# Side-chain swaps in a minibinder against a Sphingomonas DUF6152 protein

The target was a DUF6152 family protein from Sphingomonas.

Target sequence: MKRFLALSIVAASLATSGTTQAHHSFAMFDRTKEIQLKDAVVAKWEWTNPHIWLFVIVPPGKKGAGKYSIEGGSTGLLRRQGWDKNALKEGDKVTVYYSPLKNGEQGGSLLAVVFPNGRTLGARLDQLRSSE

Starting binder: SEEEDEAIEKLFLKLLKEAKKIVKLLKDKKLSVKEAFKILKLLYKYVIKELKKEGKFSDKEIKEMAKMVIKYLALFIFFDEGDTSDIDEIFKE

This is the structural model for those sequences.
């Protein structure tokens, strides 16, 4: 089966991890950092347990172009935070904030999504850490 | 170049409407994976034609730009499904 996954995510996963399950470890994320993906295109919004997944594409021609696999918490946790299975759909153009993987792969832990109209789901890193 | 990058991004976003239709048809089982690749091949030829109209790029540049646009459309359509077919077949004559 010849697979030309010119997808940097698949190649990077093979280069940086001995198992696929290493990508799901909580310790894999640098939760002190926040990365912005401006004008990302939603490829999939997987509303599943024990983790939801947000898959986005930064369009070709933009800096950081490629596939990003962003993990969230459980559906129950996210529902309490205002998300639901219909929060995002394929083709949505959004700004995504996430905490990166320590291994440098394209992906991480979901923080927030900002829609074109300015509506926000989730919380940015500074909002989570603010005691004001 | 910046002009090439802007053209690639613009065409990807323009054709995202068509890619969304392909995703829906695949999910509804009204289109096979094989048929989706045939449509991507037609879109590849369309992108080449559109880039030639601009008159700003060499034939080599146009071919590489069009491949990039189509690879990203395919990524959107088939995201994380595993490689069930050879995407490079789209670009062969």
């Amino acid at each position: 089966m010849k697979r030309f996954l010119a997808l940097s995510i698949v190649a990077a996963s093979l280069a940086t991890s001995g198992t696929t399950q290493a990508h799901h470890s909580f310790a894999m994320f640098d939760r002190t950092k926040e990365i912005q993906l401006k004008d990302a295109v939603v490829a999939k919004w997987e509303w599943t347990n024990p983790h939801i997944w947000l898959f986005v594409i930064v369009p070709p021609g933009k800096k950081g172009a490629g596939k990003y696999s962003i993990e969230g918490g459980s559906t129950g946790l996210l529902r309490r935070q205002g998300w639901d299975k219909n929060a995002l759909k394929e083709g949505d153009k959004v700004t995504v904030y996430y905490s990166p993987l320590k291994n440098g792969e394209q992906g991480g832990s979901l923080l927030a999504v900002v829609f074109p109209n300015g509506r926000t789901l989730g919380a940015r890193l500074d909002q989570l850490r603010s005691s004001e | 170049s910046e002009e090439e990058d802007e053209a690639i991004e613009k065409l990807f976003l323009k054709l995202l409407k068509e890619a969304k239709k392909i995703v829906k048809l695949l999910k509804d089982k009204k289109l096979s994976v094989k048929e989706a690749f045939k449509i991507l091949k037609l879109l590849y030829k369309y992108v080449i034609k559109e880039l030639k109209k601009e008159g700003k790029f060499s034939d080599k540049e146009i071919k590489e730009m069009a491949k990039m646009v189509i690879k990203y459309l395919a990524l959107f359509i088939f995201f994380d499904e595993g490689d069930t077919s050879d995407i490079d077949e789209i670009f062969k004559e």

Every structure and binding outcome here was computed, and nothing was measured.

Step 1. With M68T, the binder ended up binding better in the prediction. The methionine, on helix 3, had rested against target P60, whereas threonine only grazed it. A shorter side chain may have eased crowding beside the proline, though the contacts alone did not explain the gain. The swap was kept.

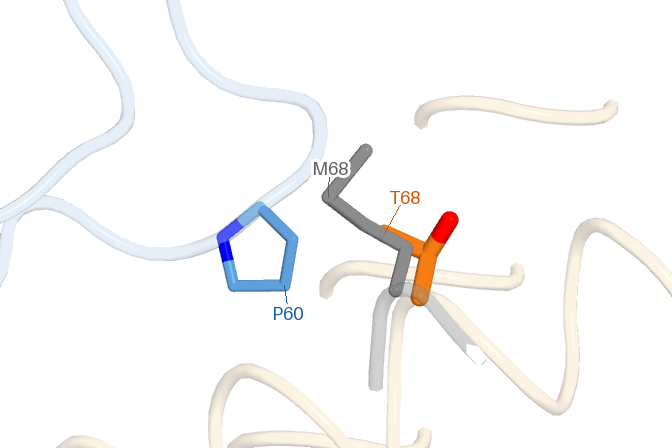
M68T beside target P60, with the old side chain in gray, the new one in orange and the target in blue. Throughout, dashed lines are the polar contacts of just the one model drawn; some don't hold up in repeat predictions, and the text doesn't count them.

Step 2. The combination of F12W, K27A, L75E and D80A hurt predicted binding badly. Tryptophan kept target P59 and P60 and also reached V41 and I57, but the binder shifted. The alanines removed salt bridges to target E90 and K67, and E75 brought a charge near the hydrophobic target I57. Lost charge pairing or the bulkier ring could have been responsible, and none of the swaps was kept.

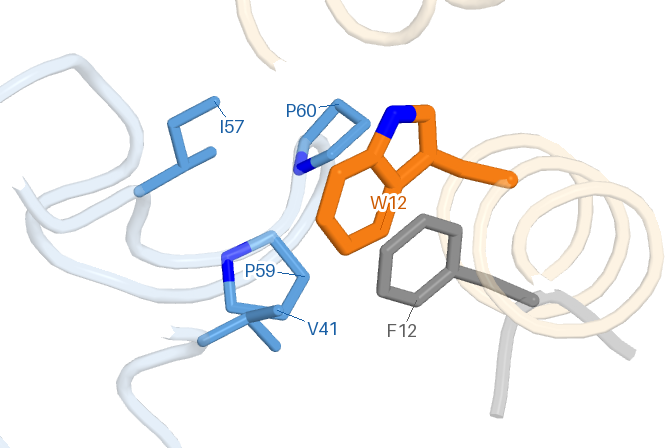
F12W with target V41, I57, P59 and P60.

Step 3. The variant carrying D5S, I8P, E9D and E81A was predicted to associate far less readily than the best design so far, and was dropped. In a shifted pose, D9 still paired with target K62, but S5 let go of target G61 and A81 lost the salt bridge to target K44. P8 still met target P60, although proline lacks a backbone amide hydrogen and may have disturbed helix 1.

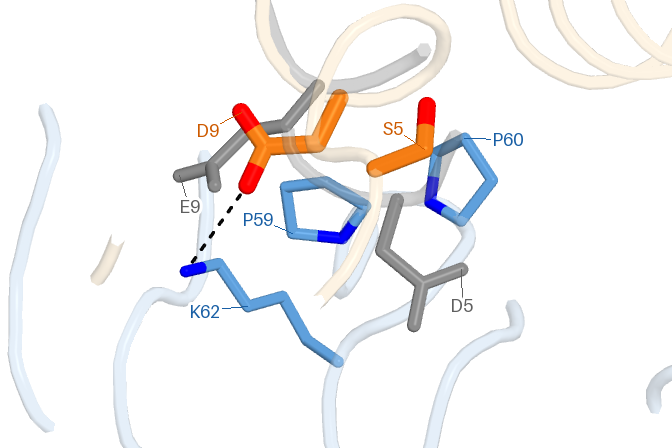
E9D and D5S near target P59, P60 and K62, with the old binder laid onto the new pose.

Step 4. D5N, L75A and F79I together were a predicted improvement. Isoleucine, in the loop after helix 3, kept the phenylalanine's contacts with target A43, F55 and K67 and added K44. A75 settled against target L14, where leucine had only brushed target I57 and K67, and N5 stayed on target G61. Binder D80 switched its salt bridge from target K67 to K44, replacing binder E81. Smaller side chains may have let this region seat more snugly. All three swaps were carried forward.

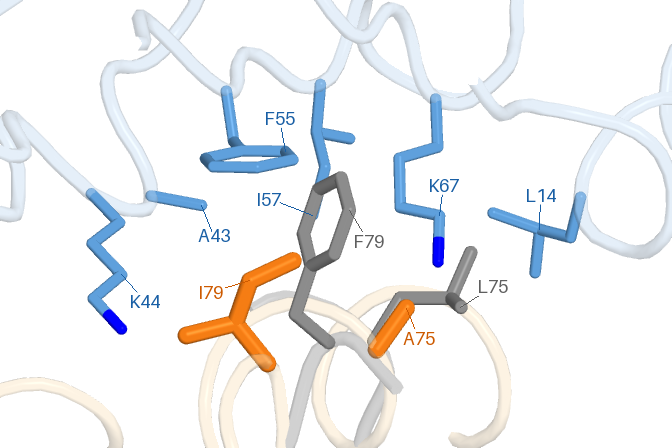
F79I and L75A with target L14, A43, K44, F55, I57 and K67, the old binder overlaid on the new pose.

Step 5. As for I79Y, the modelled binder ended up binding worse. Tyrosine made hydrogen bonds with target K44, E46 and K67 but gave up target A43, and the pose moved, separating binder D80 from target K44. The new polar contacts apparently did not repay the loss of a compact hydrophobic fit, so isoleucine stayed.

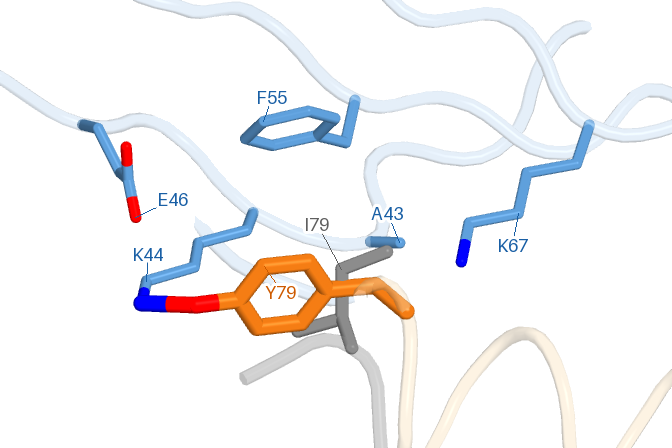
I79Y among target A43, K44, E46, F55 and K67.

Step 6. The I90L change was neutral for predicted binding. Neither side chain at this helix 4 position made lasting contact with the target, so exchanging one isomer for the other probably left the interface alone. It was not adopted.

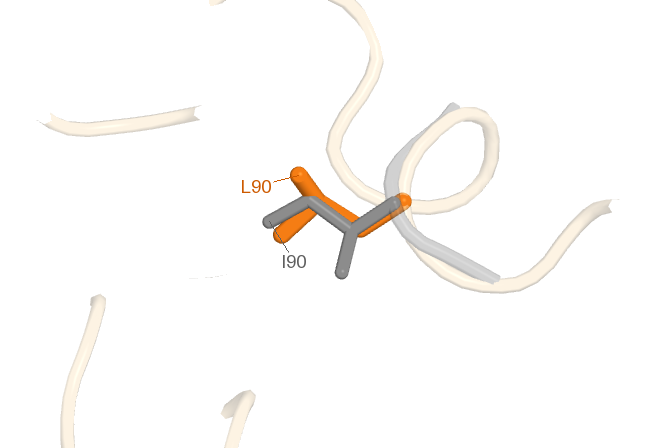
I90L, with the old binder laid onto the new pose and no target residue close enough to draw.

Step 7. The variant with E4A, L16R, K27R and F76L was expected to associate much less readily than the best design so far. R16 kept target V41 and reached target K93 and the G91 backbone, R27 preserved the salt bridge to target E90, and A4 lost only glancing contacts. On helix 3, L76 touched target V41, A43 and I57 but fell short of E90 and G91. Losing the ring was one plausible cause, and the set was discarded.

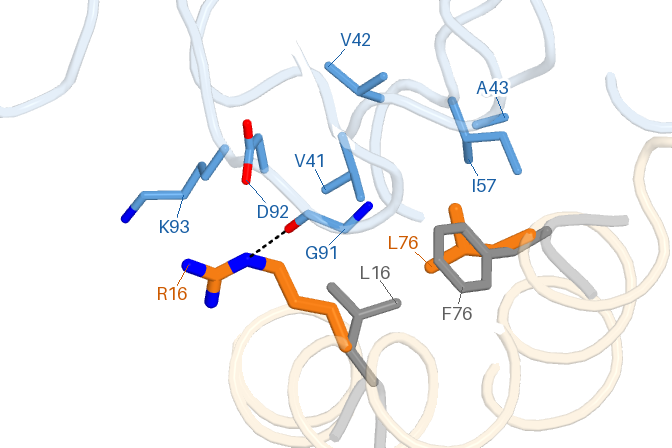
F76L and L16R with target V41, A43, I57, G91 and K93.

Step 8. F76L on its own was a large predicted impairment. Leucine held target V41 and A43 but again lost E90 and G91, and a new contact between binder V23 and target E90 did not compensate. The broad, flat ring seemed to cover this surface in a way leucine could not. This swap alone could have accounted for the previous result, and F76 stayed.

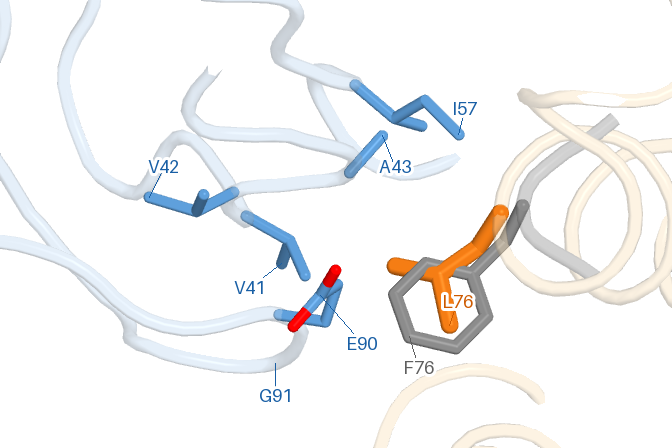
F76L against target V41, V42, A43, I57, E90 and G91.

Step 9. With F12V, K60V and E61V, the binder ended up far worse in predicted binding, and the swaps were dropped. It could not be placed reliably on the target, so there were no new contacts to read. F12 had lain against target P59 and P60, while K60 and E61 had only skimmed target F4. Removing the ring from the prolines may have mattered, as may putting valines, which are poor helix formers, into two helices.

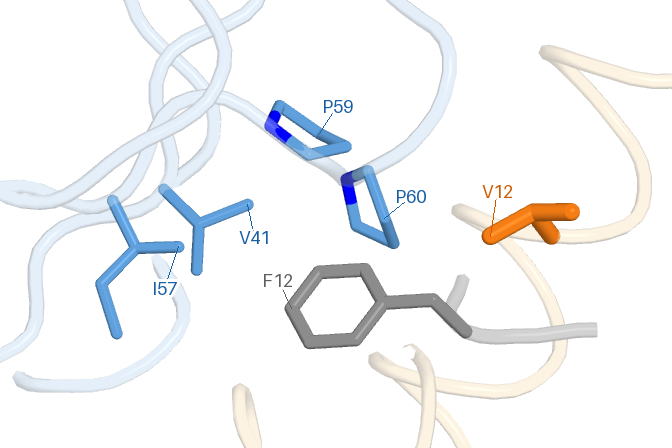
F12V laid onto the earlier design's pose, near target V41, I57, P59 and P60.

Step 10. The K27E, T68N and Y72M changes hurt computed binding and were not kept. Y72, on helix 3, had spanned target L14, I57, P59, P60, A65 and G66 and hydrogen-bonded to the target V10 backbone. In a shifted pose, methionine retained only P60, A65 and G66. E27 faced target E90 with a like charge in place of a salt bridge, while N68 still just grazed target P60. Both lost packing and repulsion probably contributed.

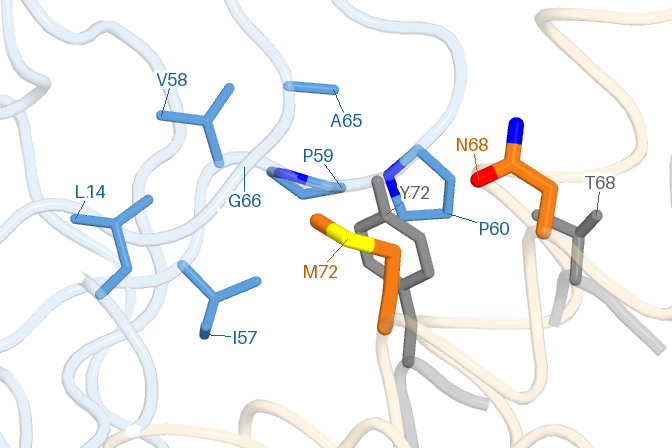
Y72M and T68N with target L14, I57, P59, P60, A65 and G66.

Step 11. The variant bearing K60E, Y72H and F76L was modelled as associating far less readily than the best design so far, and was set aside. Histidine kept target L14, I57 and P60 but lost P59, A65, G66 and the hydrogen bond to V10. Leucine held only target A43 and I57, and binder position 60 remained marginal. Since F76L had been so costly alone, the histidine's share could not be judged.

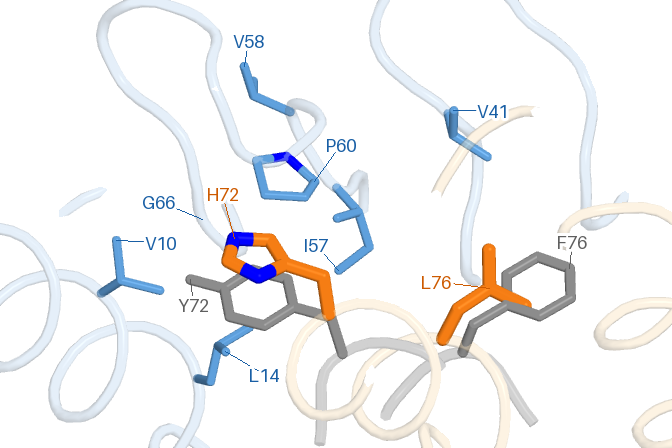
Y72H and F76L with target V10, L14, V41, I57, P60 and G66.

Step 12. K20N, M65Y and D80N amounted to a predicted impairment. N20 gave up the lysine's packing against target G91 and scarcely reached target E90. N80 stayed on target K44, with a hydrogen bond replacing the salt bridge, and binder position 65 had no stable contact before or after. Binder I8 also slipped off target G61. These small losses did not single out a cause, and the swaps were left behind.

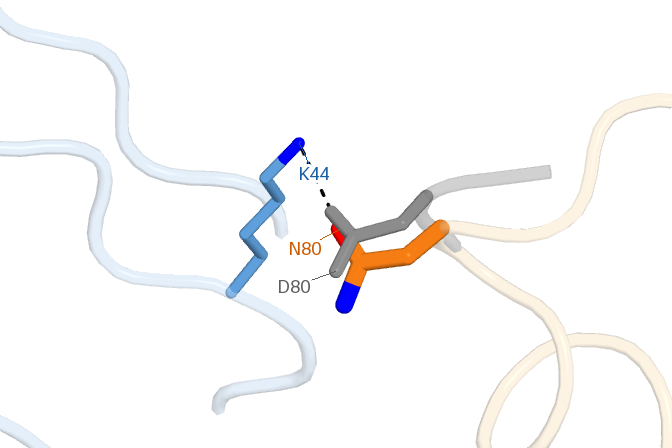
D80N beside target K44.

Step 13. As for K24R, the binder was predicted to bind about as well as before. The swap preserved a positive charge on helix 1, and neither lysine nor arginine engaged the target steadily in this setting. The best design so far was unchanged.

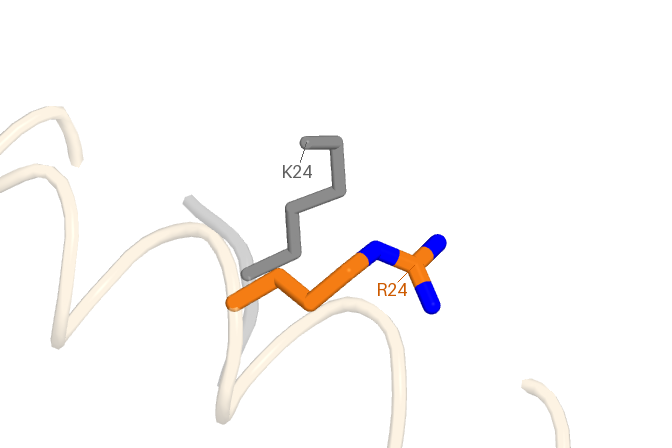
K24R, with no target residue near enough to draw.

Step 14. The combination of E9S, K20V, K24R and K71R helped predicted binding. This time R24 formed a salt bridge with target E90, and binder V20 and V23 packed against the same glutamate. S9 still touched target K62, though it lost that salt bridge and the backbone hydrogen bond to target P60. R71, like the lysine, only brushed target L14. Elsewhere, binder L13 gained target P59 and binder F76 gained target I57. Since K24R alone had been neutral, any benefit from it probably depended on its companions, perhaps V20 one turn away. All four were carried forward.

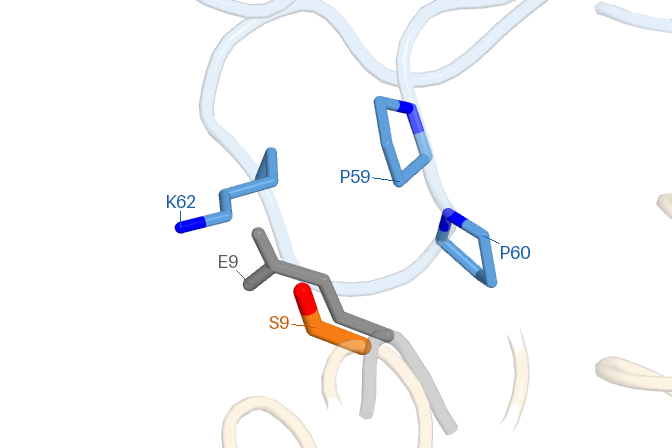
E9S near target P59, P60 and K62.

Step 15. The S9D, V23A and F76A variant was expected to associate far less readily than the best design so far, and was rejected. No reliable pose emerged. F76 had covered target V41, A43, I57, E90 and G91, V23 had leaned on target E90, and S9 on target K62. Given the cost of leucine at position 76, cutting back to alanine was the likeliest cause.

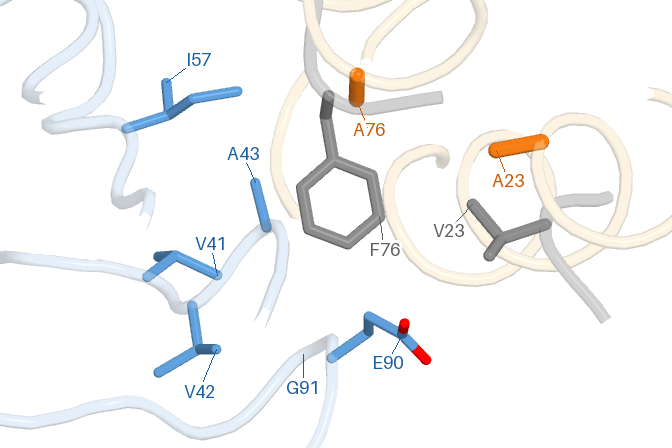
F76A and V23A with target V41, V42, A43, I57, E90 and G91.

Step 16. E61R, Y72H, F76W and I79K made for a severe impairment in the prediction. The binder shifted, leaving H72 with only target P60, while W76, despite its size, lost target V41 and G91. K79 hardly reached target A43 and K67, plausibly because a positive charge was unwelcome between target K44 and K67. R61 lost a faint contact with target R3. With so much packing disturbed at once, no single swap could be blamed, and none was kept.

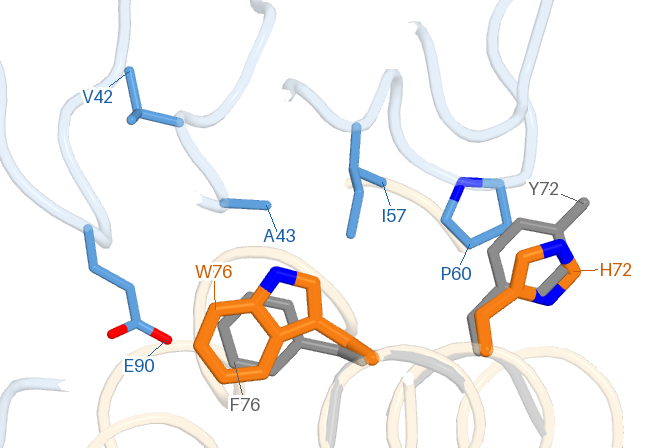
F76W and Y72H with target V42, A43, I57, P60 and E90, the old binder superposed on the new pose.

Step 17. With I8L, I79V and D80G, modelled binding ended up about where it had been. L8 kept target P60, and V79 kept target A43, K44 and F55 while losing K67. Glycine removed the salt bridge to target K44, suggesting that it was dispensable here, although new contacts from binder S9 to target P60 and binder F12 to target I57 may have compensated. The swaps were not adopted.

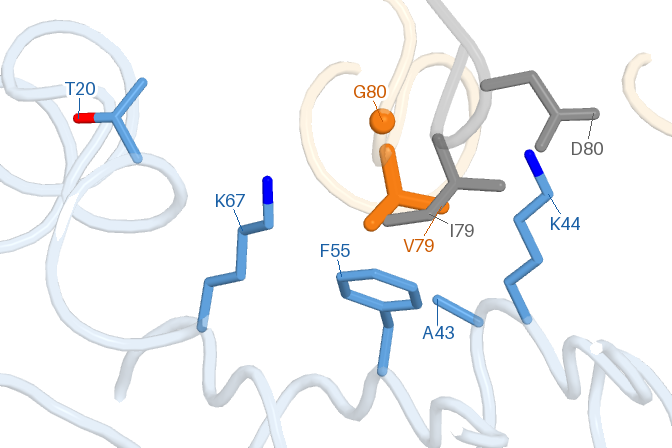
I79V and D80G with target T20, A43, K44, F55 and K67.

Step 18. The F12L, Y72F and I79F changes hurt predicted binding greatly and were dropped. L12 lost target P59, F72 lost target L14, A65 and G66, and F79 lost target K67. The pose moved, and the salt bridge from binder R24 to target E90 broke. Each swap looked conservative, so the result suggested that shape, and perhaps the tyrosine hydroxyl, mattered beyond hydrophobicity.

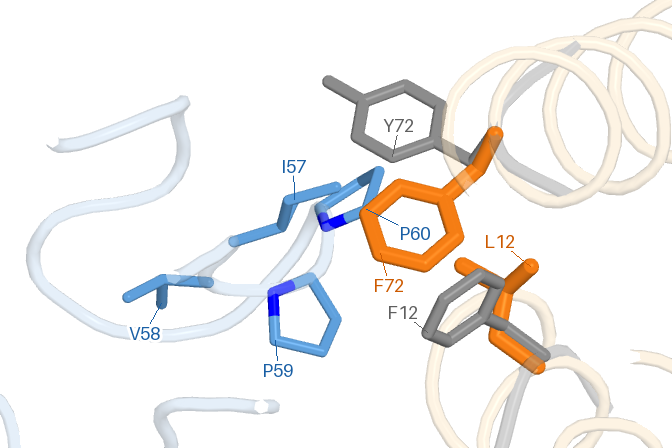
Y72F and F12L with target I57, V58, P59 and P60, the old binder laid onto the new pose.

The best design overall came from step 14 and carried D5N, E9S, K20V, K24R, M68T, K71R, L75A and F79I. It was predicted to bind far better than the starting binder, with a confidently modelled interface.

Final binder: SEEENEAISKLFLKLLKEAVKIVRLLKDKKLSVKEAFKILKLLYKYVIKELKKEGKFSDKEIKEMAKTVIRYLAAFIFIDEGDTSDIDEIFKE

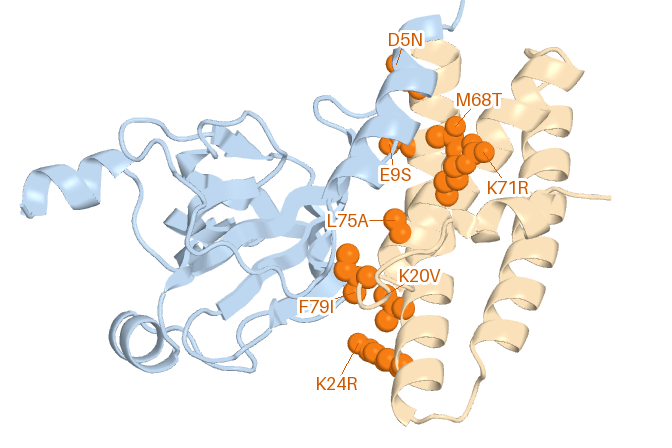
The final complex, with the target in pale blue, the binder in pale orange and side chains that differ from the start as orange spheres.

The predictions favored a binder that laid aromatic rings across the target's hydrophobic strand surface and neighboring proline loop. The firmest case was binder F76, over target V41, A43, I57, E90 and G91, where leucine alone was very costly. Binder Y72, stretching from target L14 to G66, and binder F12, on target P59 and P60, also seemed important, though they were only ever changed alongside other residues. Position 79 suited a compact, branched hydrophobic side chain against target A43, K44 and F55, and the best design had small residues at 68 and 75.

Around that core, the predictions favored surrounding target E90 with positive charges at binder 24 and 27 and valines at 20 and 23, whereas the salt bridges to target K62 and K44 appeared negotiable. They argued directly against shrinking F76 or putting tyrosine at 79. Less directly, they argued against replacing F12 or Y72, putting proline in helix 1, or setting like charges beside target E90 or between target K44 and K67.